Biochemist: The target is acylphosphatase: MSAARRLKSVDYEVFGRVQGVCFRMYTEDEARKIGVVGWVKNTSKGTVTGQVQGPEEKVNSMMSWLSKVGSPSSRIDRTNFSNEKIISQLDYSNFSIRY

The starting antibody Fv is: VH: EVQLVESGGGLVQPGGSLRLSCAASGFDSDFYYGNWVRQAPGKGLEWVGEINTKAKGYTTHYAESVKGRFTISRDDSKNSLYLQMNSLKTEDTAVYYCARLYNEPIPSTNTYIRTIPWGQGTTVTVSS VL: DIVMTQTPLSLSVTPGQPASISCKSSQSLVTSDGYSLLNWVLQKPGQSPQRLIYEASNRASGVPDRFSGSGSGTDFTLKISRVEAEDVGVYYCMQDLKYLTFGQGTKLEIK

Here is the predicted structure of the unmutated complex.
Amino acid sequence: MSAARRLKSVDYEVFGRVQGVCFRMYTEDEARKIGVVGWVKNTSKGTVTGQVQGPEEKVNSMMSWLSKVGSPSSRIDRTNFSNEKIISQLDYSNFSIRY
Amino acid sequence: EVQLVESGGGLVQPGGSLRLSCAASGFDSDFYYGNWVRQAPGKGLEWVGEINTKAKGYTTHYAESVKGRFTISRDDSKNSLYLQMNSLKTEDTAVYYCARLYNEPIPSTNTYIRTIPWGQGTTVTVSS
Amino acid sequence: DIVMTQTPLSLSVTPGQPASISCKSSQSLVTSDGYSLLNWVLQKPGQSPQRLIYEASNRASGVPDRFSGSGSGTDFTLKISRVEAEDVGVYYCMQDLKYLTFGQGTKLEIK
């Protein structure tokens, strides 16, 4: 029996001192290290937003990083997750920075 | 459940040194900003300083009143926060509290917000 | 340096009557999604501080609903709709946007 790995998708928005601190680059590096796909971008209101997809346990690990850790120079005040759902296939082949 | 316990307080002469410890029990010891806050007898709460996470290089920041004399450190393997106090002055007499700032989810939402547990305090008396 | 200024510094209240404490910060405490990183902390006699209100208006777990916080940006208010004997102590506003800084404290007494 092979383990049926559930895929999860979640949207995120990270608030605090999260722009001008290499947050997007570190998010991309962490996502690749964990093994998740999706995207990250800065918003006009000073937040960092994106989407993460992958095996559920790996998405949960990435959510922990996005809410508790962040880039070295960042300070996360809060993180909101939305549209959390089980999906049948990934929508992306890698993790990328959007502008 | 996070519990913080300070220790190492005592009586010390002006110019002396003392090291305070703050031990935590519970989960998630690495994801916090470590803080010291003090309260002189009959006075209000005064922030002393903060140490950042390992991922952020354990950088520190101090209140002007203690800068150069106090050093905050941490040992994540022991889930402990420390305050080294040198060149102590009578005005450093206070109850010293540790506090941790870290993010946890609000139970009814998918939002992580800052949580700030406090210790019980340890008393430092600086007098001749 | 964010400076927090509380008024009044002392308050004497008849049981069952309302109380109100004001806090003003030298800088805006608002985050990009409109929440203010302002806390109200109560230190009861002989005890360590405990948080009553976070993000200006949210009650911490176990805090009675007679406590309410309001305000945004730089001006904040803590209200107690009906003061009880157990409410005595010193109330501090505290910001956690940039490190921690505290107001001077407001001592609440029952008369």

Structural biologist: Every structure and outcome here is a computed prediction, with no lab measurement behind it.

Biochemist: The first step is H:Tyr33→Pro, with each chain numbered sequentially and H: and L: marking the antibody's heavy and light chains. This CDR-H1 tyrosine rests against target Arg75. Is the mutation affinity-enhancing, affinity-reducing or affinity-neutral?

Structural biologist: Strongly affinity-reducing, as predicted. No reliable bound arrangement emerges. Proline removes the ring that supports the arginine and may also distort the loop. The starting design remains our baseline, the best design so far.

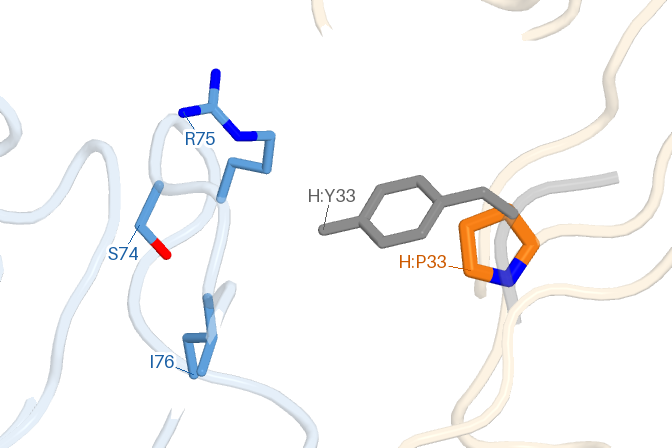
H:Tyr33→Pro, with the old side chain gray, the new one orange, and target Ser74, Arg75 and Ile76 blue. Dashes in these pictures mark polar contacts in a single prediction; the discussion ignores those that don't recur across predictions.

Biochemist: In CDR-H3, H:Thr111 hydrogen-bonds to target Asn80. Does H:Thr111→Asn leave binding intact?

Structural biologist: No, it impairs predicted binding, and the docking becomes uncertain. Asparagine can also hydrogen-bond, so threonine's advantage may be its branched shape, which favors an extended backbone.

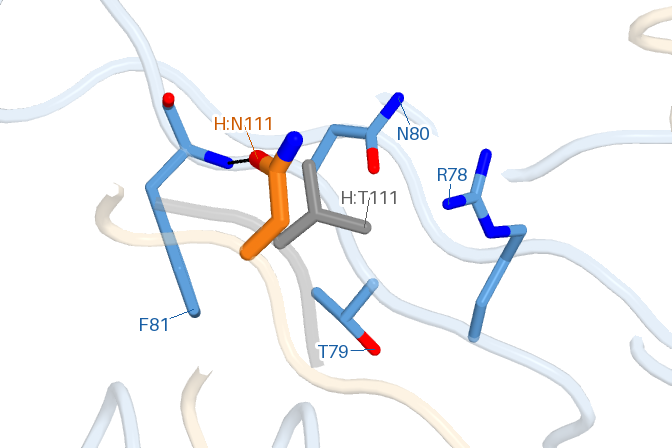
H:Thr111→Asn beside target Arg78, Thr79, Asn80 and Phe81.

Biochemist: Its neighbor H:Tyr112 lies against target Ser67, Lys68 and Phe81, and its backbone hydrogen-bonds to that of Thr79. Can H:Tyr112→Leu out-bind the baseline?

Structural biologist: No, it is predicted to fall far short, with no dependable placement. Leucine is hydrophobic, but probably lacks the reach and flat face to span the target's helix and strand.

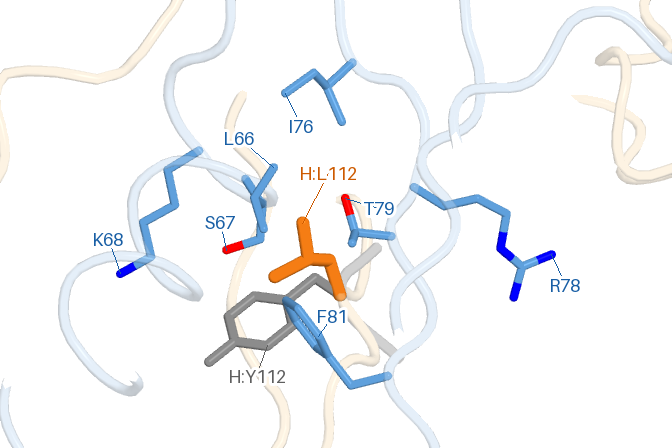
H:Tyr112→Leu overlaid on the baseline pose, near target Ser67, Lys68 and Phe81.

Biochemist: H:Asn103, also in CDR-H3, hydrogen-bonds to the target backbone at Ser67 and Ile76. How would you categorize H:Asn103→Lys?

Structural biologist: Sharply affinity-reducing in the model, which settles on no clear complex. A short amide can both donate and accept hydrogen bonds. Lysine only donates, and is probably too long for this spot.

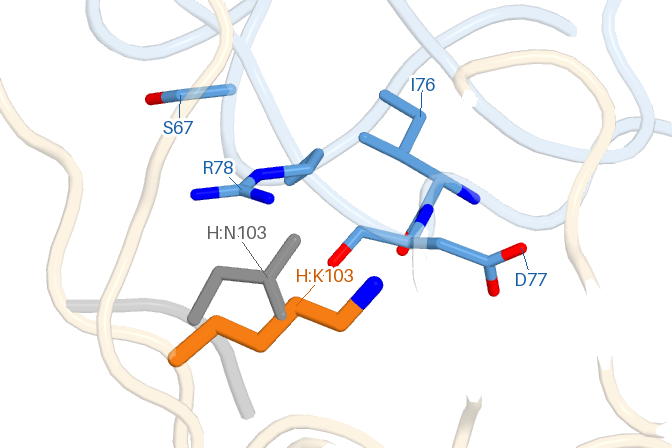
H:Asn103→Lys overlaid on the baseline pose, near target Ser67 and Ile76.

Biochemist: Does binding survive H:Tyr112→Asn, which replaces the ring lying against target Ser67, Lys68 and Phe81?

Structural biologist: It is predicted to suffer badly. The new contacts are uncertain, but a small polar amide seems a poor substitute for a broad aromatic surface.

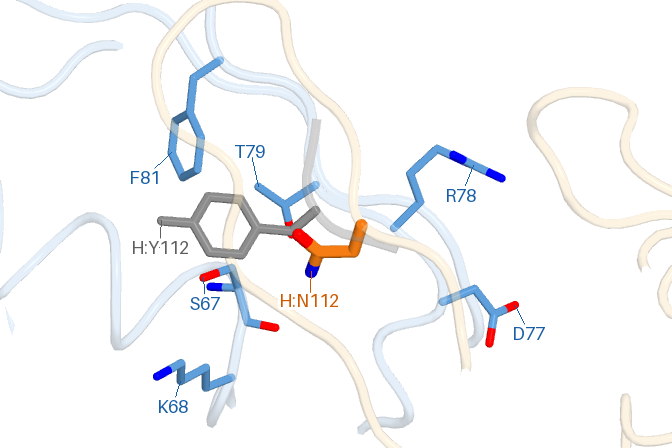
H:Tyr112→Asn with target Ser67, Lys68, Thr79 and Phe81.

Biochemist: H:Thr53 in CDR-H2 has no consistent contact with the target. Can H:Thr53→Ile bind better than the baseline?

Structural biologist: Yes, the prediction says it can. Isoleucine reaches Val69 on the target helix, and burying these two hydrophobic side chains together plausibly supplies the gain. H:Ile53 joins the baseline.

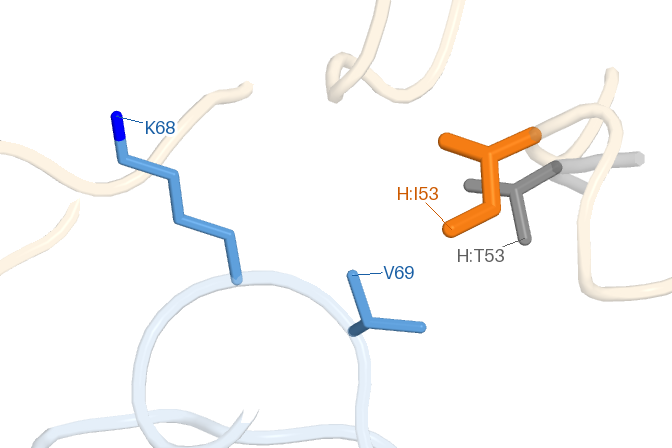
H:Thr53→Ile near target Lys68 and Val69.

Biochemist: H:Tyr112→Gly removes the whole side chain that meets target Ser67, Lys68 and Phe81. Which category is that?

Structural biologist: Affinity-reducing, by a large computed margin, and the antibody has no well-defined position. Besides losing the packing, glycine may loosen the backbone that pairs with target Thr79.

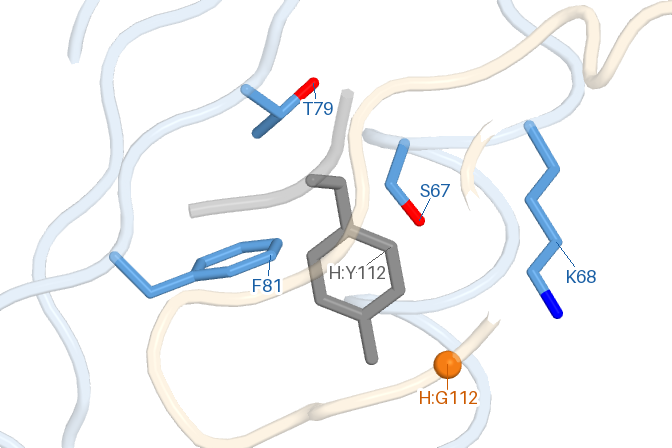
H:Tyr112→Gly overlaid on the baseline pose, with target Ser67, Lys68, Thr79 and Phe81.

Biochemist: And H:Tyr112→Val, facing those same target residues? Is binding preserved?

Structural biologist: No, predicted binding is much weaker. Valine keeps the target contacts at Ser67 and Phe81 and the backbone bond to Thr79, but misses Lys68. The salt bridge from L:Asp33 to target Arg78 also disappears. Backbone pairing apparently cannot make up for the missing ring.

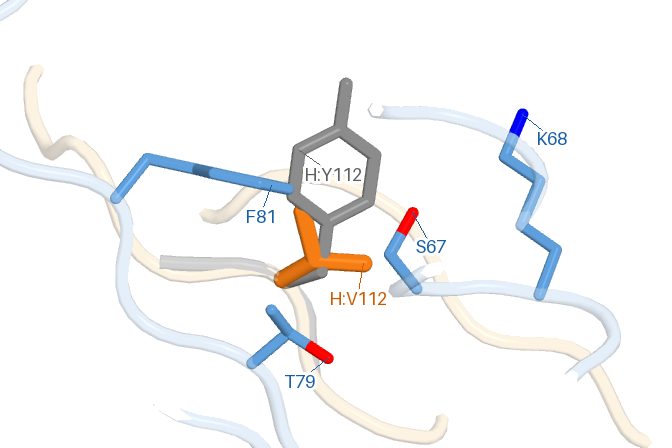
H:Tyr112→Val with target Ser67, Lys68, Thr79 and Phe81.

Biochemist: H:Ile53 now touches target Val69. Can H:Ile53→Val outdo it?

Structural biologist: No, it falls short in the model. The Val69 contact is no longer steady, and H:Thr111 stops leaning on target Arg78. Valine is about threonine's size, so isoleucine's extra carbon seems to provide the necessary reach.

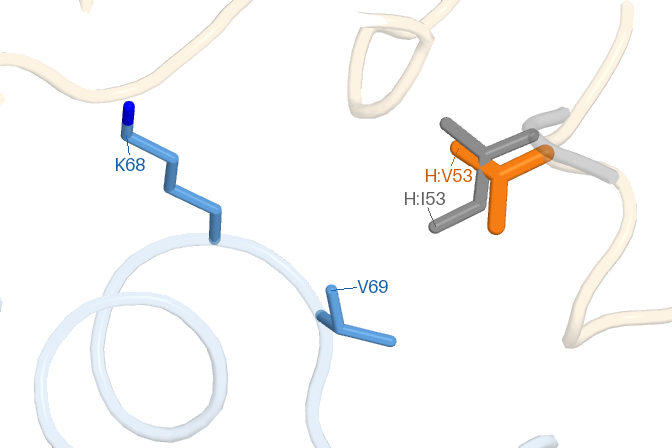
H:Ile53→Val near target Lys68 and Val69.

Biochemist: In CDR-L2, L:Glu55 forms a salt bridge with target Arg78. Is L:Glu55→Arg enhancing, reducing or neutral?

Structural biologist: It greatly reduces predicted affinity, leaving no trustworthy binding geometry. Reversing the charge likely turns attraction into repulsion.

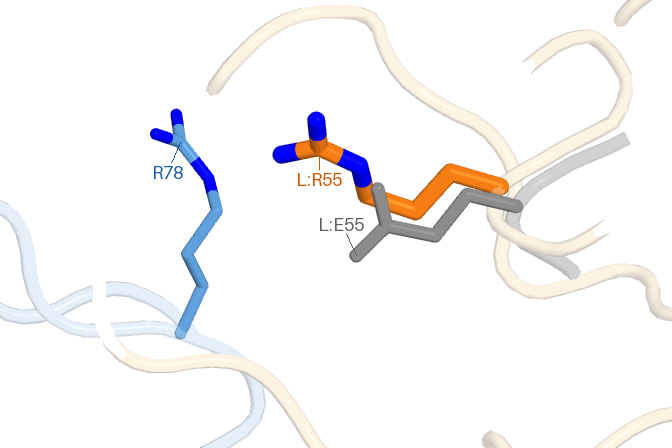
L:Glu55→Arg beside target Arg78.

Biochemist: H:Tyr112→Ser keeps a hydroxyl where tyrosine meets target Ser67, Lys68 and Phe81. Does binding hold up?

Structural biologist: No, the computed loss is large and the complex is ill-defined. Serine's hydroxyl sits close to the backbone, and presumably replaces little of what the long aromatic side chain provides.

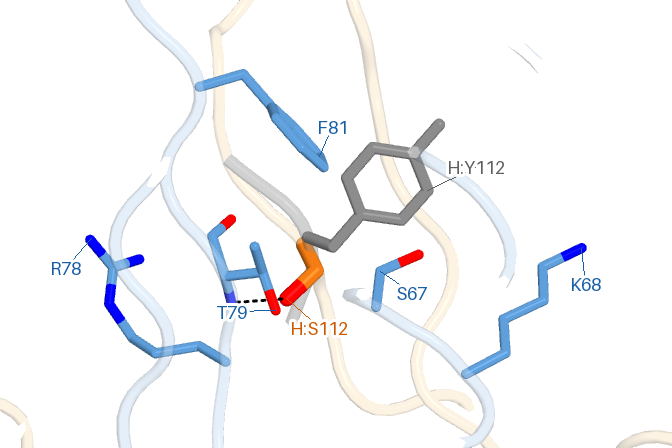
H:Tyr112→Ser with target Ser67, Lys68 and Phe81.

Biochemist: L:Ser32 in CDR-L1 only grazes target Phe15, Lys45 and Thr47. Can L:Ser32→Leu out-bind the baseline?

Structural biologist: No, the prediction is a tie. Leucine just brushes Lys45, so neither residue appears to contribute much in this arrangement. Serine stays.

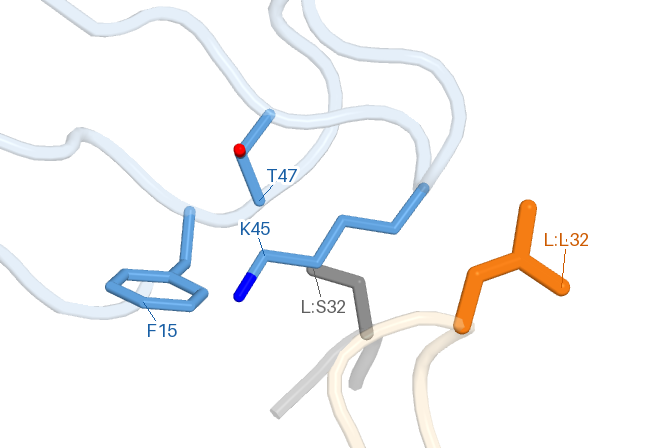
L:Ser32→Leu near target Phe15, Lys45 and Thr47.

Biochemist: How would you classify H:Tyr33→Trp, which enlarges the ring resting on target Arg75?

Structural biologist: Affinity-reducing, by prediction. Tryptophan makes no lasting target contact, and H:Thr111 loses its packing against target Arg78. New hydrogen bonds appear, from H:Lys56 to target Ser71 and Ser74 and from the L:Leu97 backbone to Arg75, but they seem not to compensate. The bulkier ring may shift the fit.

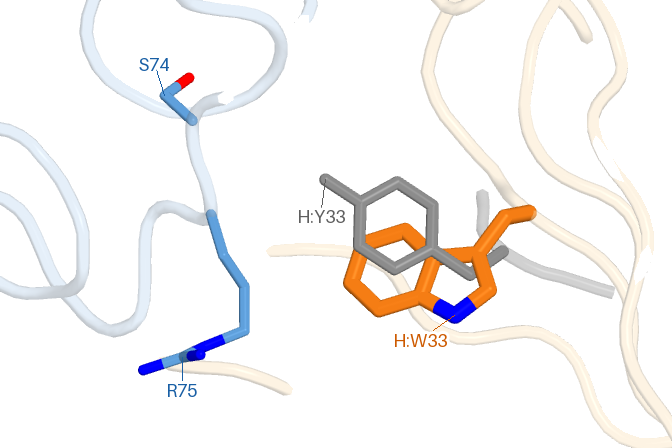
H:Tyr33→Trp beside target Ser74 and Arg75.

Biochemist: H:Ile113 in CDR-H3 sits against target Arg78. Does H:Ile113→Val leave binding intact?

Structural biologist: Yes, and it is predicted to improve it. Valine sits against the same arginine, so the contacts don't explain the gain. H:Val113 is carried forward alongside H:Ile53.

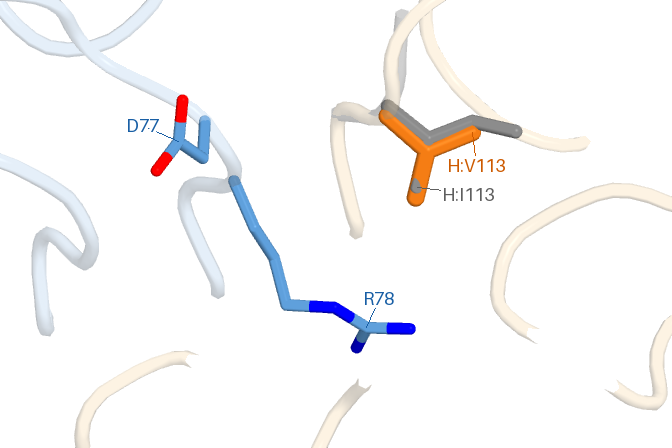
H:Ile113→Val beside target Asp77 and Arg78.

Biochemist: L:Asp33 in CDR-L1 contacts target Phe15, though this baseline lacks its earlier salt bridge to Arg78. Can L:Asp33→Gly bind more tightly?

Structural biologist: Yes, by a wide predicted margin. Glycine forms a backbone-to-backbone hydrogen bond with target Lys45. L:Ser32 gains hydrogen bonds to the target backbone at Gly16 and Gly46, and L:Thr31 gains one to target Asp77, while H:Thr111 loses its bond to Asn80. Glycine's small size and flexibility probably let the loop settle closer. It enters the baseline.

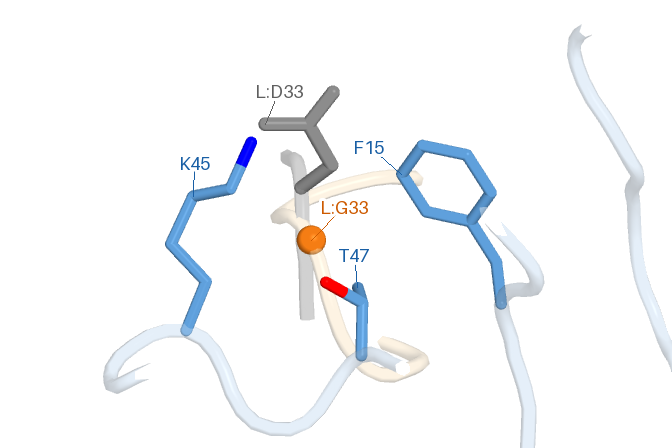
L:Asp33→Gly near target Phe15, Lys45 and Thr47.

Biochemist: L:Glu55 still pairs with target Arg78. Which category fits L:Glu55→Trp?

Structural biologist: Strongly affinity-reducing in the model. Tryptophan lies against Arg78, and H:Thr111 regains its bond to target Asn80, but the salt bridge is gone. Together with the arginine variant, this suggests the negative charge itself matters.

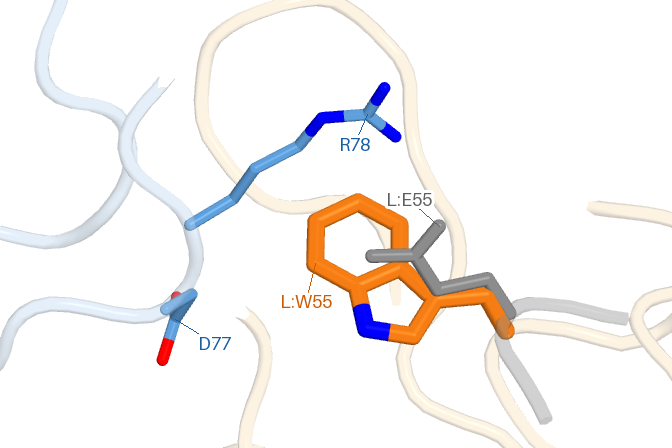
L:Glu55→Trp beside target Asp77 and Arg78.

Biochemist: L:Ser32 now hydrogen-bonds to target Gly16 and Gly46 and nestles against the latter. Does L:Ser32→Leu preserve binding on this baseline?

Structural biologist: No, here it weakens predicted binding. Leucine still touches Gly46 but loses both hydrogen bonds, and L:Thr31 no longer packs against target Asp77. The same mutation was neutral earlier, probably because serine's hydroxyl had no partners then.

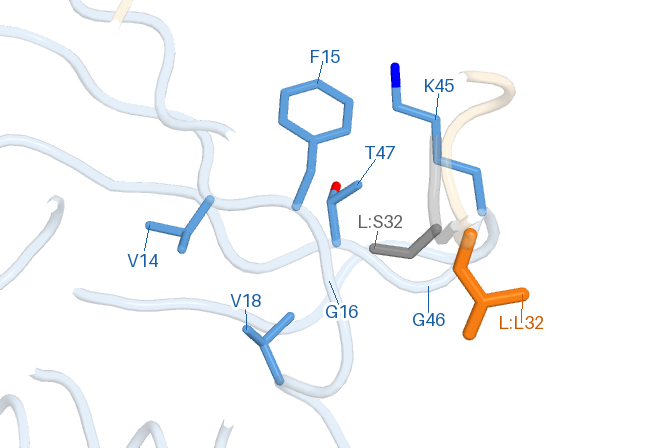
L:Ser32→Leu near target Phe15, Gly16, Lys45 and Gly46.

Biochemist: Which design comes out best overall?

Structural biologist: The one carrying H:Thr53→Ile, H:Ile113→Val and L:Asp33→Gly. It is predicted to bind far better than the start, with a confidently modeled interface. Its sequence is: VH: EVQLVESGGGLVQPGGSLRLSCAASGFDSDFYYGNWVRQAPGKGLEWVGEINIKAKGYTTHYAESVKGRFTISRDDSKNSLYLQMNSLKTEDTAVYYCARLYNEPIPSTNTYVRTIPWGQGTTVTVSS VL: DIVMTQTPLSLSVTPGQPASISCKSSQSLVTSGGYSLLNWVLQKPGQSPQRLIYEASNRASGVPDRFSGSGSGTDFTLKISRVEAEDVGVYYCMQDLKYLTFGQGTKLEIK

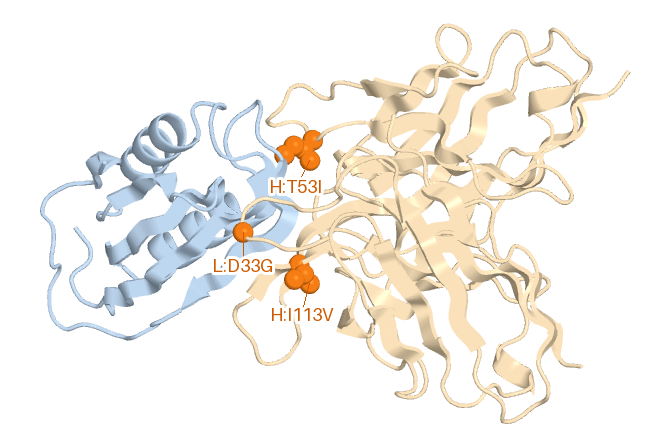
The whole final complex, with the target pale blue, the antibody pale orange and the side chains that differ from the start as orange spheres.

Biochemist: So what does this target want from a binder?

Structural biologist: The predictions favor a CDR-H3 that pairs its backbone with the target strand at Thr79 and Phe81, while H:Tyr112 stretches its ring across to the helix. Around it, they prefer a compact amide at H:Asn103 and small branched side chains at H:Thr111 and H:Val113. Target Val69 suits a hydrophobic partner with the reach of H:Ile53.

The target's arginines each get an acid and a ring: H:Glu50 and H:Tyr33 for Arg75, and L:Glu55 and L:Tyr35 for Arg78, although H:Glu50 and L:Tyr35 are untested by mutation. In CDR-L1, the small L:Ser32 and L:Gly33 are favored, apparently because they allow close hydrogen bonding to the target backbone.

The predictions argue against smaller, nonaromatic replacements for H:Tyr112, removing the charge of L:Glu55, lysine in place of H:Asn103, and proline or tryptophan in place of H:Tyr33. Once CDR-L1 lies close to the target, they also favor keeping the hydroxyl of L:Ser32 over adding hydrophobic bulk.